Interviewer: The target is a YCII-related domain-containing protein from Actinomycetota.

Target sequence: MAKYLIYFNQQWVGEHSQEWFLSRVAPSMAVIDAMKEAGVYVFAGGLEEGGPVFAADATSGTVRITDGPFAETAEHLGGFTVIDVPDLETAKMWAGRQAEGCGWPQELRLFGPEPDLGD

Starting nanobody: QVQLVETGGGLVQPGGSLRLSCTASGFTDDVYTDNWVRQAPGKGLEWLSSIKSLSGKITYADSVKGRFTISRDNAKNTLYLQMNSLQPDDTAVYFCARLDSDSFPFAKLYWGQGTQVTVSS

Co-folded model of the target and the binder:
């Protein structure tokens, strides 16, 4: 069993009508329900677009909290799902279903080892 | 228990106006997107307008832009749709719907029961 991150940046969503976005609610939630039924679901969340964003940086030797993202970049995280699956092929299958349910691209990444993985 | 209840529908002549209300109860979250959606006889659902709770951002479908105005009274937890210059093809059941997020994936959509609007020629 290994944990994977399935995520998207907000810029990958693209421009769509509000009707199209409302149409994605049921299919995207159905993928989450299927992950729960399969016993692989750990967590999923979309980041609130109107939610607060702050950067914290202490590399100068003093903690600084500033409004907005740390760096001005073309992309930022939109949402993600964490799954716990037996192998990479299963992880790829779920990433594909997530992409279908949402209607925009997803990226799949492996989490680093956990302290108990060698037990 | 959460609930959305629409009121203010009725019969109106072409060119007339109506104001729809949607009262929300039982919701605990302060981040959501409220929507007006309608269903004309024999047709599918048509999204009309949205307002986001945090930013206050408002969007309209092209078909109603300039004629319909969405607004919200947070103290009364009530969503409004002011409809002006109504025409017979605006005849529909009008629903309010709340998405419990300001983003679209992994959020739940709640529906009211709807209110009938009839524009007679």
């Amino acid at each position: 069993m290994a944990k994977y991150l399935i995520y998207f940046n907000q810029q990958w969503v693209g421009e769509h009508s509000q009707e199209w976005f409302l149409s994605r609610v049921a299919p995207s939630m159905a993928v989450i329900d299927a992950m729960k039924e399969a016993g692989v679901y750990v967590f999923a969340g979309g980041l609130e677009e109107g939610g607060p964003v702050f950067a914290a940086d202490a590399t100068s030797g003093t903690v600084r909290i500033t409004d907005g993202p740390f760096a001005e970049t073309a992309e930022h995280l939109g949402g993600f799902t964490v799954i716990d699956v037996p192998d990479l092929e299963t992880a790829k299958m779920w990433a594909g279903r997530q992409a279908e349910g949402c209607g925009w691209p997803q990226e799949l990444r492996l989490f680093g080892p956990e302290p108990d993985l060698g037990d | 228990q959460v609930q959305l209840v629409e009121t203010g529908g009725g019969l109106v002549q072409p060119g007339g106006s109506l104001r729809l209300s949607c009262t929300a109860s039982g919701f605990t979250d302060d981040v959501y997107t409220d929507n007006w959606v309608r269903q004309a006889p024999g047709k599918g659902l048509e999204w009309l307008s949205s307002i986001k709770s945090l930013s206050g951002k408002i969007t309209y479908a092209d078909s109603v832009k300039g004629r319909f105005t969405i607004s919200r009274d947070n103290a009364k937890n009530t969503l409004y749709l002011q409809m002006n210059s109504l025409q017979p093809d605006d005849t529909a059941v009008y629903f309010c719907a709340r998405l419990d997020s300001d983003s679209f994936p992994f959020a739940k959509l709640y529906w009211g029961q709807g209110t009938q609007v009839t524009v007679s020629s």

Designer: All structures and outcomes here are computed, not measured, with each effect judged by comparing predicted interfaces.

Interviewer: Numbering sequentially along each chain, the first binder mutant is Leu54→Arg/Ser101→Gly/Phe104→Tyr. What happens?

Designer: Leu54 in CDR2 grazes target Gly50 and Gly51. In CDR3, Ser101 hydrogen-bonds to target Glu48, and Phe104 rests against target Phe21. The mutant ranks worse than the start, which remains the baseline. It has no reliable pose, so the cause is unclear.

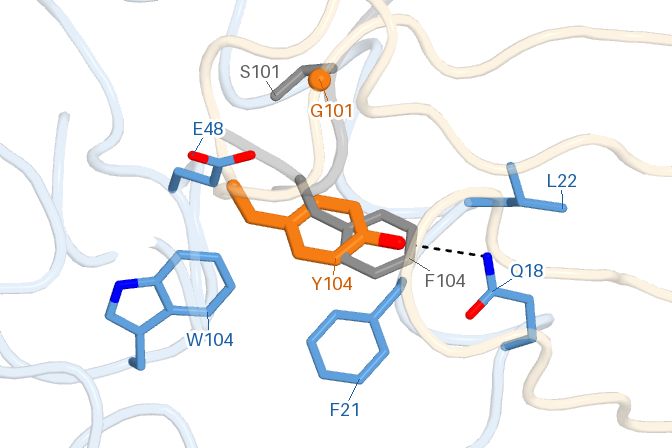
Phe104→Tyr/Ser101→Gly, with old side chains gray, new ones orange, and target residues including Phe21 and Glu48 blue. In every panel, a dashed line is a polar contact in that particular model; only those that persist from model to model count as bonds in the text.

Interviewer: What about Thr59→Ile/Leu99→Arg/Phe104→Tyr?

Designer: Thr59 in CDR2 brushes target Gln18, while Leu99 in CDR3 and Phe104 meet target Val25 and Phe21. This also ranks lower, with uncertain placement. Arginine's charge may suit that nonpolar helix face poorly.

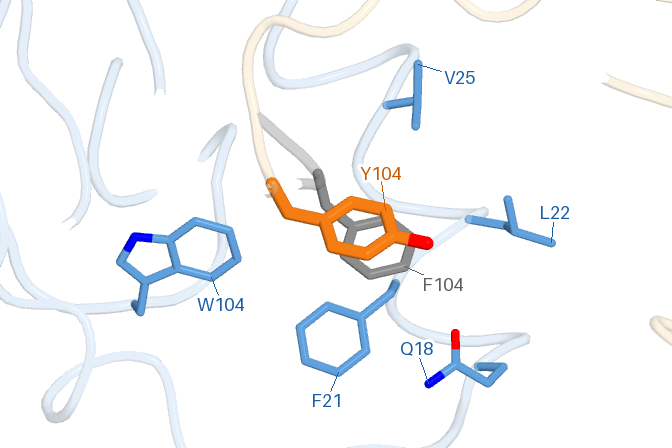
Phe104→Tyr with target Phe21, Leu22 and Val25.

Interviewer: And Thr59→His/Ser103→Lys/Phe104→Ser?

Designer: Thr59 skims target Gln18, Ser103 skims target Gly46 to Glu48, and Phe104 contacts target Phe21. It ranks far worse. No dependable pose emerges, but losing the aromatic ring plausibly costs packing.

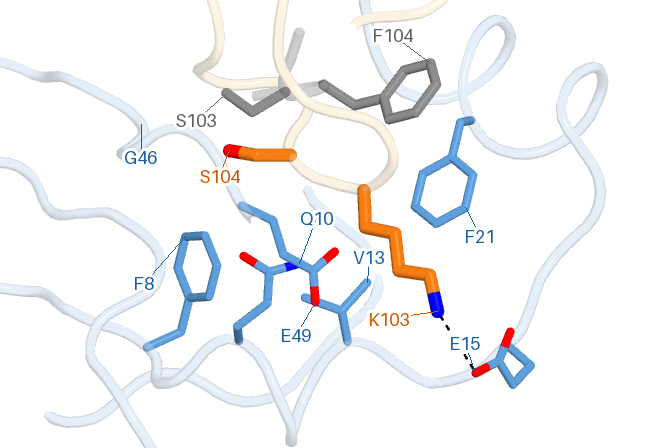
Phe104→Ser/Ser103→Lys with target Phe8, Phe21 and Gly46.

Interviewer: How does Leu99→Met/Asp102→Tyr/Leu109→Gln fare?

Designer: The leucines touch target Val25 and Leu22. Asp102 makes backbone-mediated hydrogen bonds with target Glu48, Glu49 and Gly50, despite sharing Glu48's charge. The mutant ranks far lower and cannot be placed reliably. Tyrosine may crowd that loop, and glutamine makes a nonpolar contact polar.

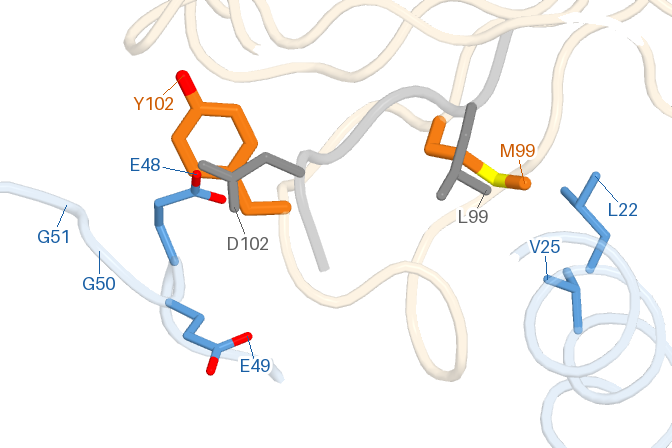
Asp102→Tyr/Leu99→Met with target Val25, Glu48 and Glu49.

Interviewer: What of Asn35→Asp/Asp102→Thr/Phe104→Ser?

Designer: Asn35 in CDR1 just reaches target Leu22, Asp102 engages the target's Glu48 loop, and Phe104 meets its Phe21. This ranks worse, leaving the baseline unchanged. The pose is uncertain, though serine may again be too small to replace the ring.

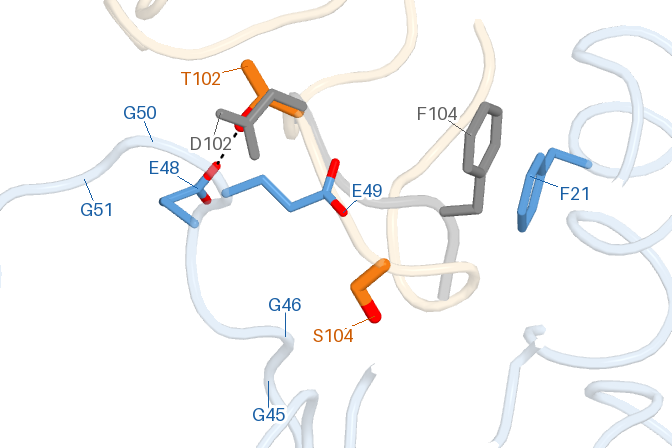
Phe104→Ser/Asp102→Thr with target Phe21 and Glu48.

Interviewer: And Asp102→Ala/Phe104→Tyr/Pro105→Phe?

Designer: Asp102 and Phe104 have those same partners, and Pro105 lies against target Phe8 and Trp104. This mutant ranks better and becomes the baseline. Ala102 gives up the hydrogen bonds but still touches target Glu48, without the like charge. Tyr104 hydrogen-bonds to target Gln18 and lines the helix at Phe21, Leu22 and Val25. Phe105 keeps proline's partners and adds target Gln10, Val13, Gly46 and Gly78, while binder Phe106 gains target Phe8. Broader packing and less repulsion probably help, though no edit is isolated.

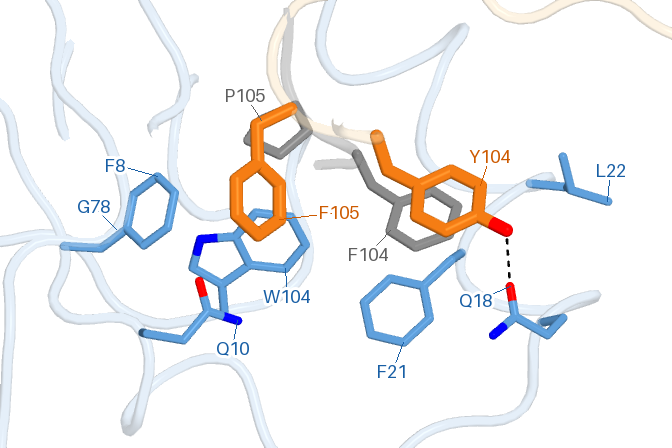
Pro105→Phe/Phe104→Tyr with target Phe8, Gln18, Phe21 and Trp104.

Interviewer: What does Leu54→Arg/Phe106→Pro do?

Designer: Leu54 has no lasting contact, whereas Phe106 touches target Phe8, Ile32, Ala44, Gly45, Gln98 and Cys102. The pair ranks higher and is carried forward. Arg54 finds no steady partner, and Pro106 keeps only target Ala44 and Gly45. Phe105, however, gains target Ser28, Ile32 and Gln98 while leaving Gln10. Binder Trp47 loses target Leu22, and Tyr104 loses its packing against target Gln18 but keeps the hydrogen bond. Proline may let the neighbouring ring settle into vacated space.

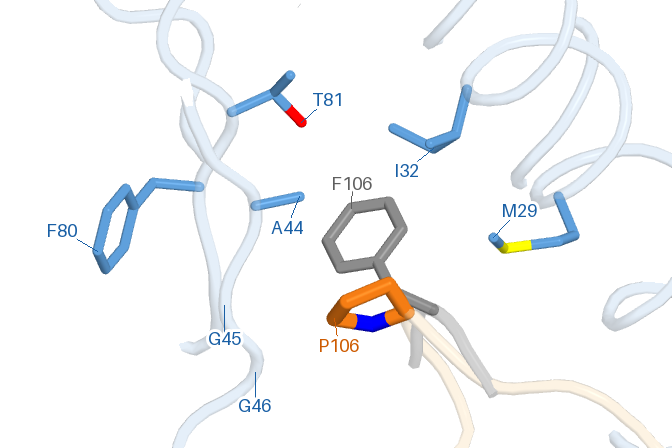
Phe106→Pro with target Ile32, Ala44 and Gly45.

Interviewer: How about Ala102→Asp/Tyr104→Pro/Phe105→Ile?

Designer: Ala102 touches target Glu48, Tyr104 holds the target's Gln18 helix, and Phe105 sits among target residues including Phe8, Ile32 and Trp104. The result ranks far worse, without a trustworthy pose. Removing both rings while restoring a negative charge near target Glu48 could explain it.

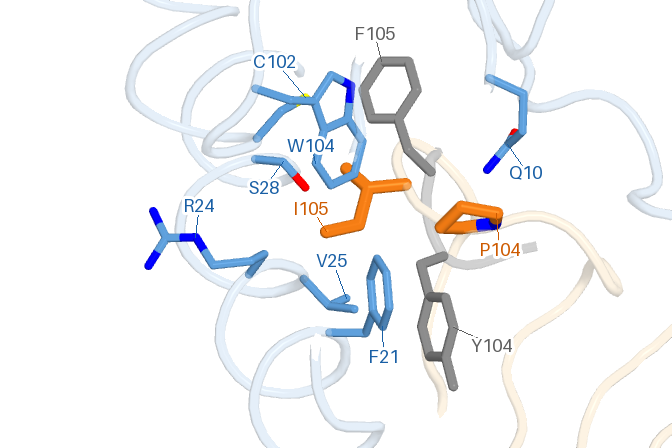
Phe105→Ile/Tyr104→Pro with target Phe21, Ser28 and Trp104.

Interviewer: And Val31→Thr/Tyr104→Pro?

Designer: Val31 in CDR1 has no steady contact now, while Tyr104 bonds to target Gln18 and leans on Phe21 and Leu22. This ranks far lower too, with placement unresolved. Proline is the likelier cause, since it lacks the aromatic ring and hydroxyl and restricts the backbone.

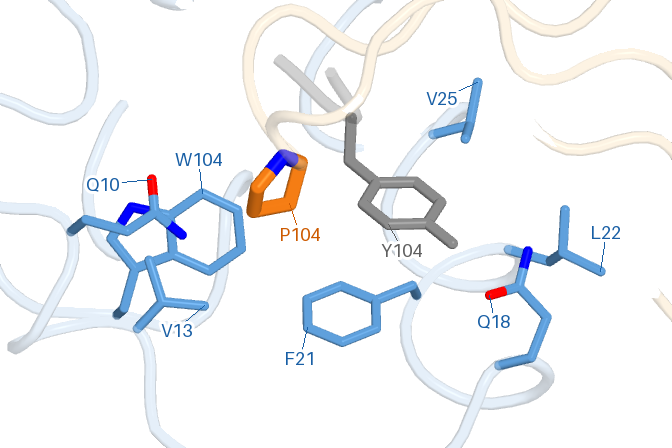
Tyr104→Pro with target Gln18, Phe21 and Leu22.

Interviewer: What happens with Arg54→Lys/Ala102→Leu/Ser103→Arg?

Designer: Arg54 has no regular partner, Ala102 meets target Glu48, and Ser103 grazes target Gly46 and Leu47. The mutant ranks worse. Arg103 hydrogen-bonds to target Gln10 and the Leu47 backbone and lies along Gly46 and Leu47, but Leu102 hardly reaches target Glu48, and Lys54 stays unengaged. These contacts do not readily explain the drop.

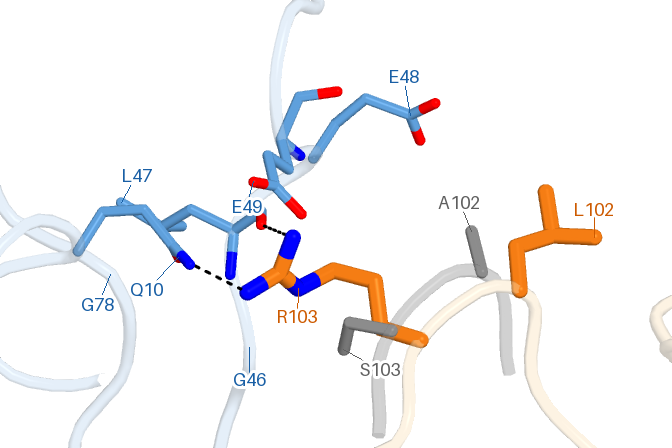
Ser103→Arg/Ala102→Leu with target Gln10, Leu47 and Glu48.

Interviewer: What about Pro106→Tyr/Ala107→Phe?

Designer: Pro106 rests on target Ala44 and Gly45, and Ala107 brushes target Val25 and Met29. This ranks far lower than the baseline. There is no convincing pose, but two added rings may overcrowd the space between strand and helix.

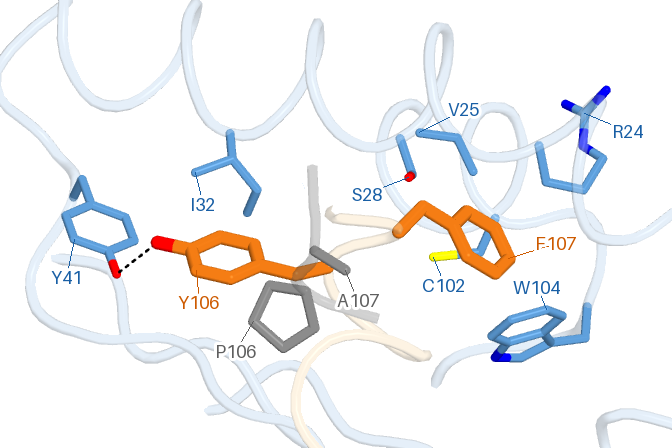
Pro106→Tyr/Ala107→Phe with target Val25, Ser28 and Ile32.

Interviewer: And Val31→Thr/Ser101→Gly/Pro106→Phe?

Designer: Of these, only Pro106 has steady partners, target Ala44 and Gly45. The mutant ranks better and is the new baseline. Phe106 keeps both and adds target Met29 and Ile32, while Phe105 gains target Gly45, Gly79 and Phe80. Binder Tyr104, Phe105 and Lys108 lose target Leu22, Ser28 and Met29, respectively.

Thr31 and Gly101 make no lasting contact, though glycine's flexibility might help both phenylalanines fit. Swaps in both directions at binder position 106 accompany gains, so its preference may depend on the surrounding sequence.

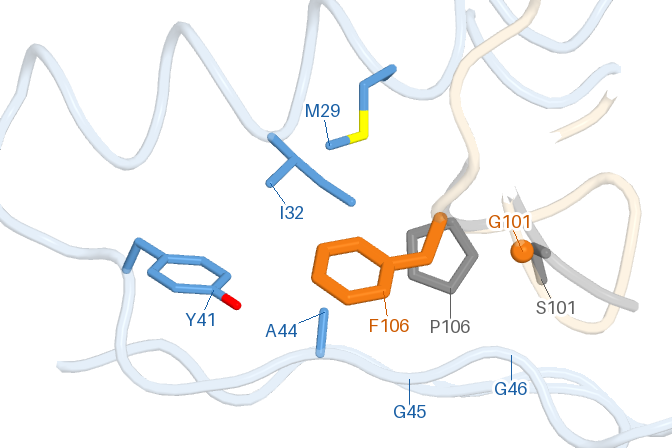
Pro106→Phe/Ser101→Gly with target Met29, Ile32, Ala44 and Gly45.

Interviewer: How does Ala102→Asn/Phe105→Asn/Ala107→Trp do?

Designer: Ala102 touches target Glu48, and Ala107 skims target Val25 and Met29. Phe105 occupies a pocket formed by target Phe8, Ile32, Gly45, Gly79, Phe80, Gln98 and Cys102. The combination ranks far worse, with no settled pose. Small, polar asparagine probably fills that largely nonpolar pocket poorly.

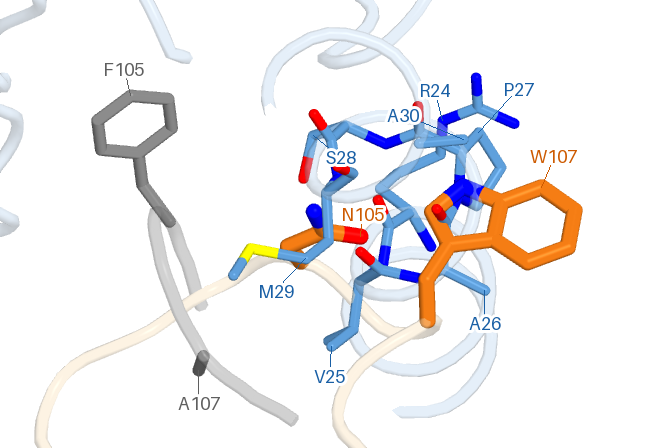
Phe105→Asn/Ala107→Trp laid onto the baseline's pose, with target Val25, Ser28 and Met29.

Interviewer: And Tyr104→Phe/Phe105→Ile/Ala107→Gly?

Designer: Tyr104 bonds to target Gln18 and touches Phe21 and Val25, Phe105 fills the pocket, and Ala107 grazes the helix. Although the new residues are nonpolar, this ranks far lower. Its placement is doubtful, but the missing hydroxyl or isoleucine's branched shape could matter.

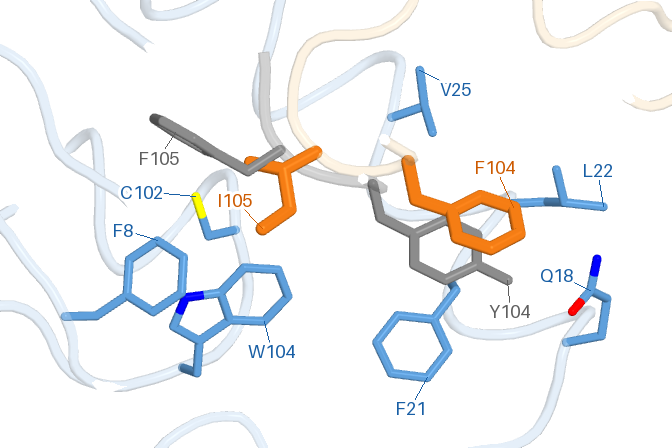
Phe105→Ile/Tyr104→Phe with target Phe8, Gln18 and Phe21.

Interviewer: What of Phe105→Asn/Ala107→Val?

Designer: These replace the pocket ring and the light contact with target Val25 and Met29. Again the mutant ranks far worse and lacks a reliable pose. Losing the ring is the likely cost, although valine may contribute.

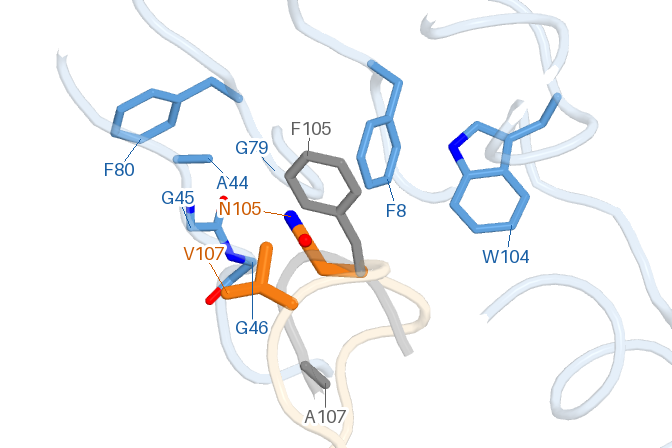
Phe105→Asn/Ala107→Val with target Phe8, Gly45 and Phe80.

Interviewer: How about Ser103→Tyr/Phe105→Leu/Leu109→Trp?

Designer: Ser103 brushes target Gly46 and Leu47, Phe105 sits in the pocket, and Leu109 covers target Leu22 and Val25. It ranks far lower, with uncertain geometry. Leucine may underfill the pocket while the added rings crowd its surroundings.

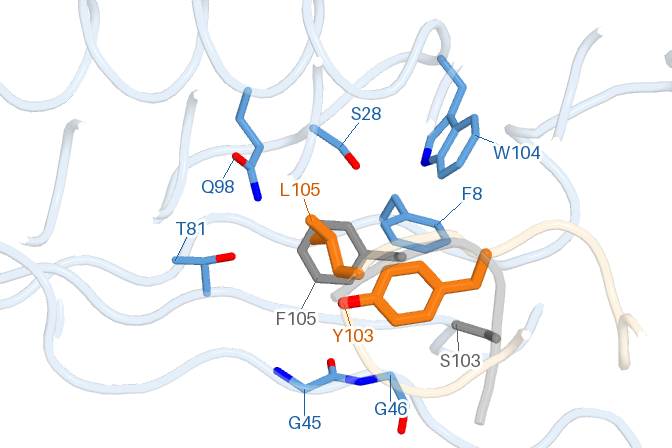
Phe105→Leu/Ser103→Tyr with target Phe8, Gly46 and Gln98.

Interviewer: And Ala102→Lys/Phe105→Asp/Phe106→Ile?

Designer: Ala102 meets target Glu48, Phe105 holds the pocket, and Phe106 spans target Met29, Ile32, Ala44 and Gly45. This mutant ranks far worse. No clear pose results, but burying aspartate among nonpolar side chains would probably be costly.

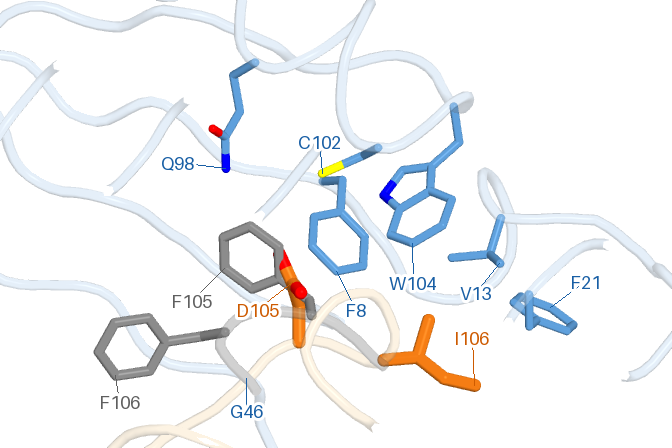
Phe105→Asp/Phe106→Ile with target Phe8, Gln98 and Cys102.

Interviewer: What does Ala102→Arg/Ser103→Leu/Phe106→Tyr give?

Designer: Ala102 and Ser103 lie along target Gly46 to Glu48, and Phe106 bridges the target's helix and strand. Even with Phe105 intact, it ranks far lower and cannot be placed with confidence. Extra bulk, or a hydroxyl against a nonpolar patch, may be responsible.

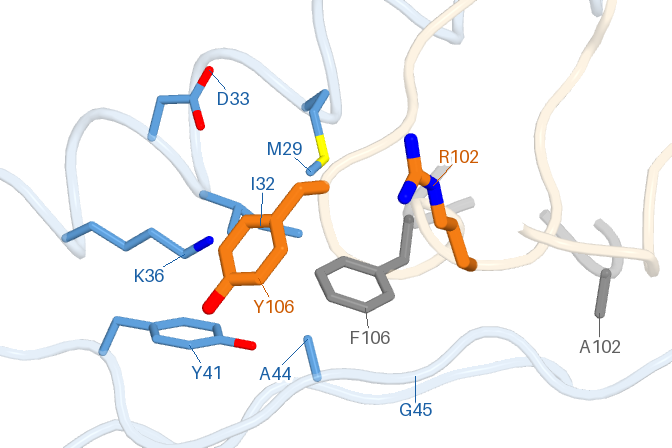
Phe106→Tyr/Ala102→Arg laid onto the baseline's pose, with target Met29, Ile32 and Ala44.

Interviewer: Which design is best overall?

Designer: The one carrying Val31→Thr/Leu54→Arg/Ser101→Gly/Asp102→Ala/Phe104→Tyr/Pro105→Phe. It ranks far better than the start, and its interface is predicted with confidence.

Final sequence: QVQLVETGGGLVQPGGSLRLSCTASGFTDDTYTDNWVRQAPGKGLEWLSSIKSRSGKITYADSVKGRFTISRDNAKNTLYLQMNSLQPDDTAVYFCARLDGASYFFAKLYWGQGTQVTVSS

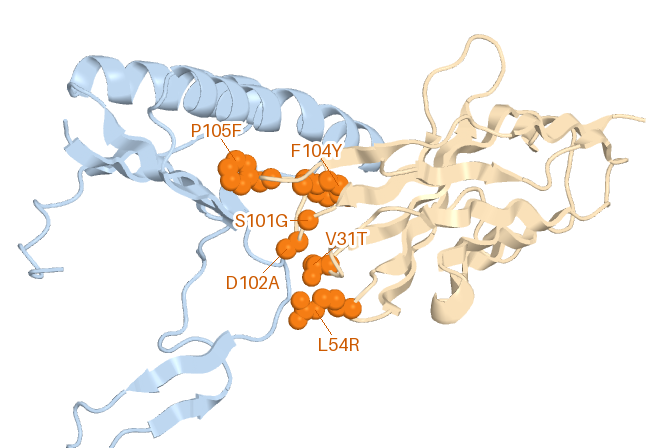
The final complex, with the target pale blue, the binder pale orange, and side chains that differ from the start as orange spheres.

Interviewer: So what does this target want from a binder?

Designer: The predictions favor an aromatic run in CDR3. Tyr104 offers a ring to target Phe21 and Val25 and a hydrogen bond to Gln18. Phe105 fills the pocket around target Phe8, Ile32 and Phe80, and every mutant replacing it ranks far lower, though always alongside other edits. Phe106 covers target Met29, Ile32, Ala44 and Gly45, with proline workable in one context.

Around that core, the predictions favor a small, neutral Ala102 beside target Glu48. Binder Leu99 and Leu109 supply nonpolar contact with the helix, and framework Trp47 meets target Gln18 and Glu19. Within the limits of combined edits, they argue against serine or proline at binder position 104, polar or aliphatic replacements for Phe105, tyrosine at 106, charge at 102, and extra bulk at 102, 103 or 107.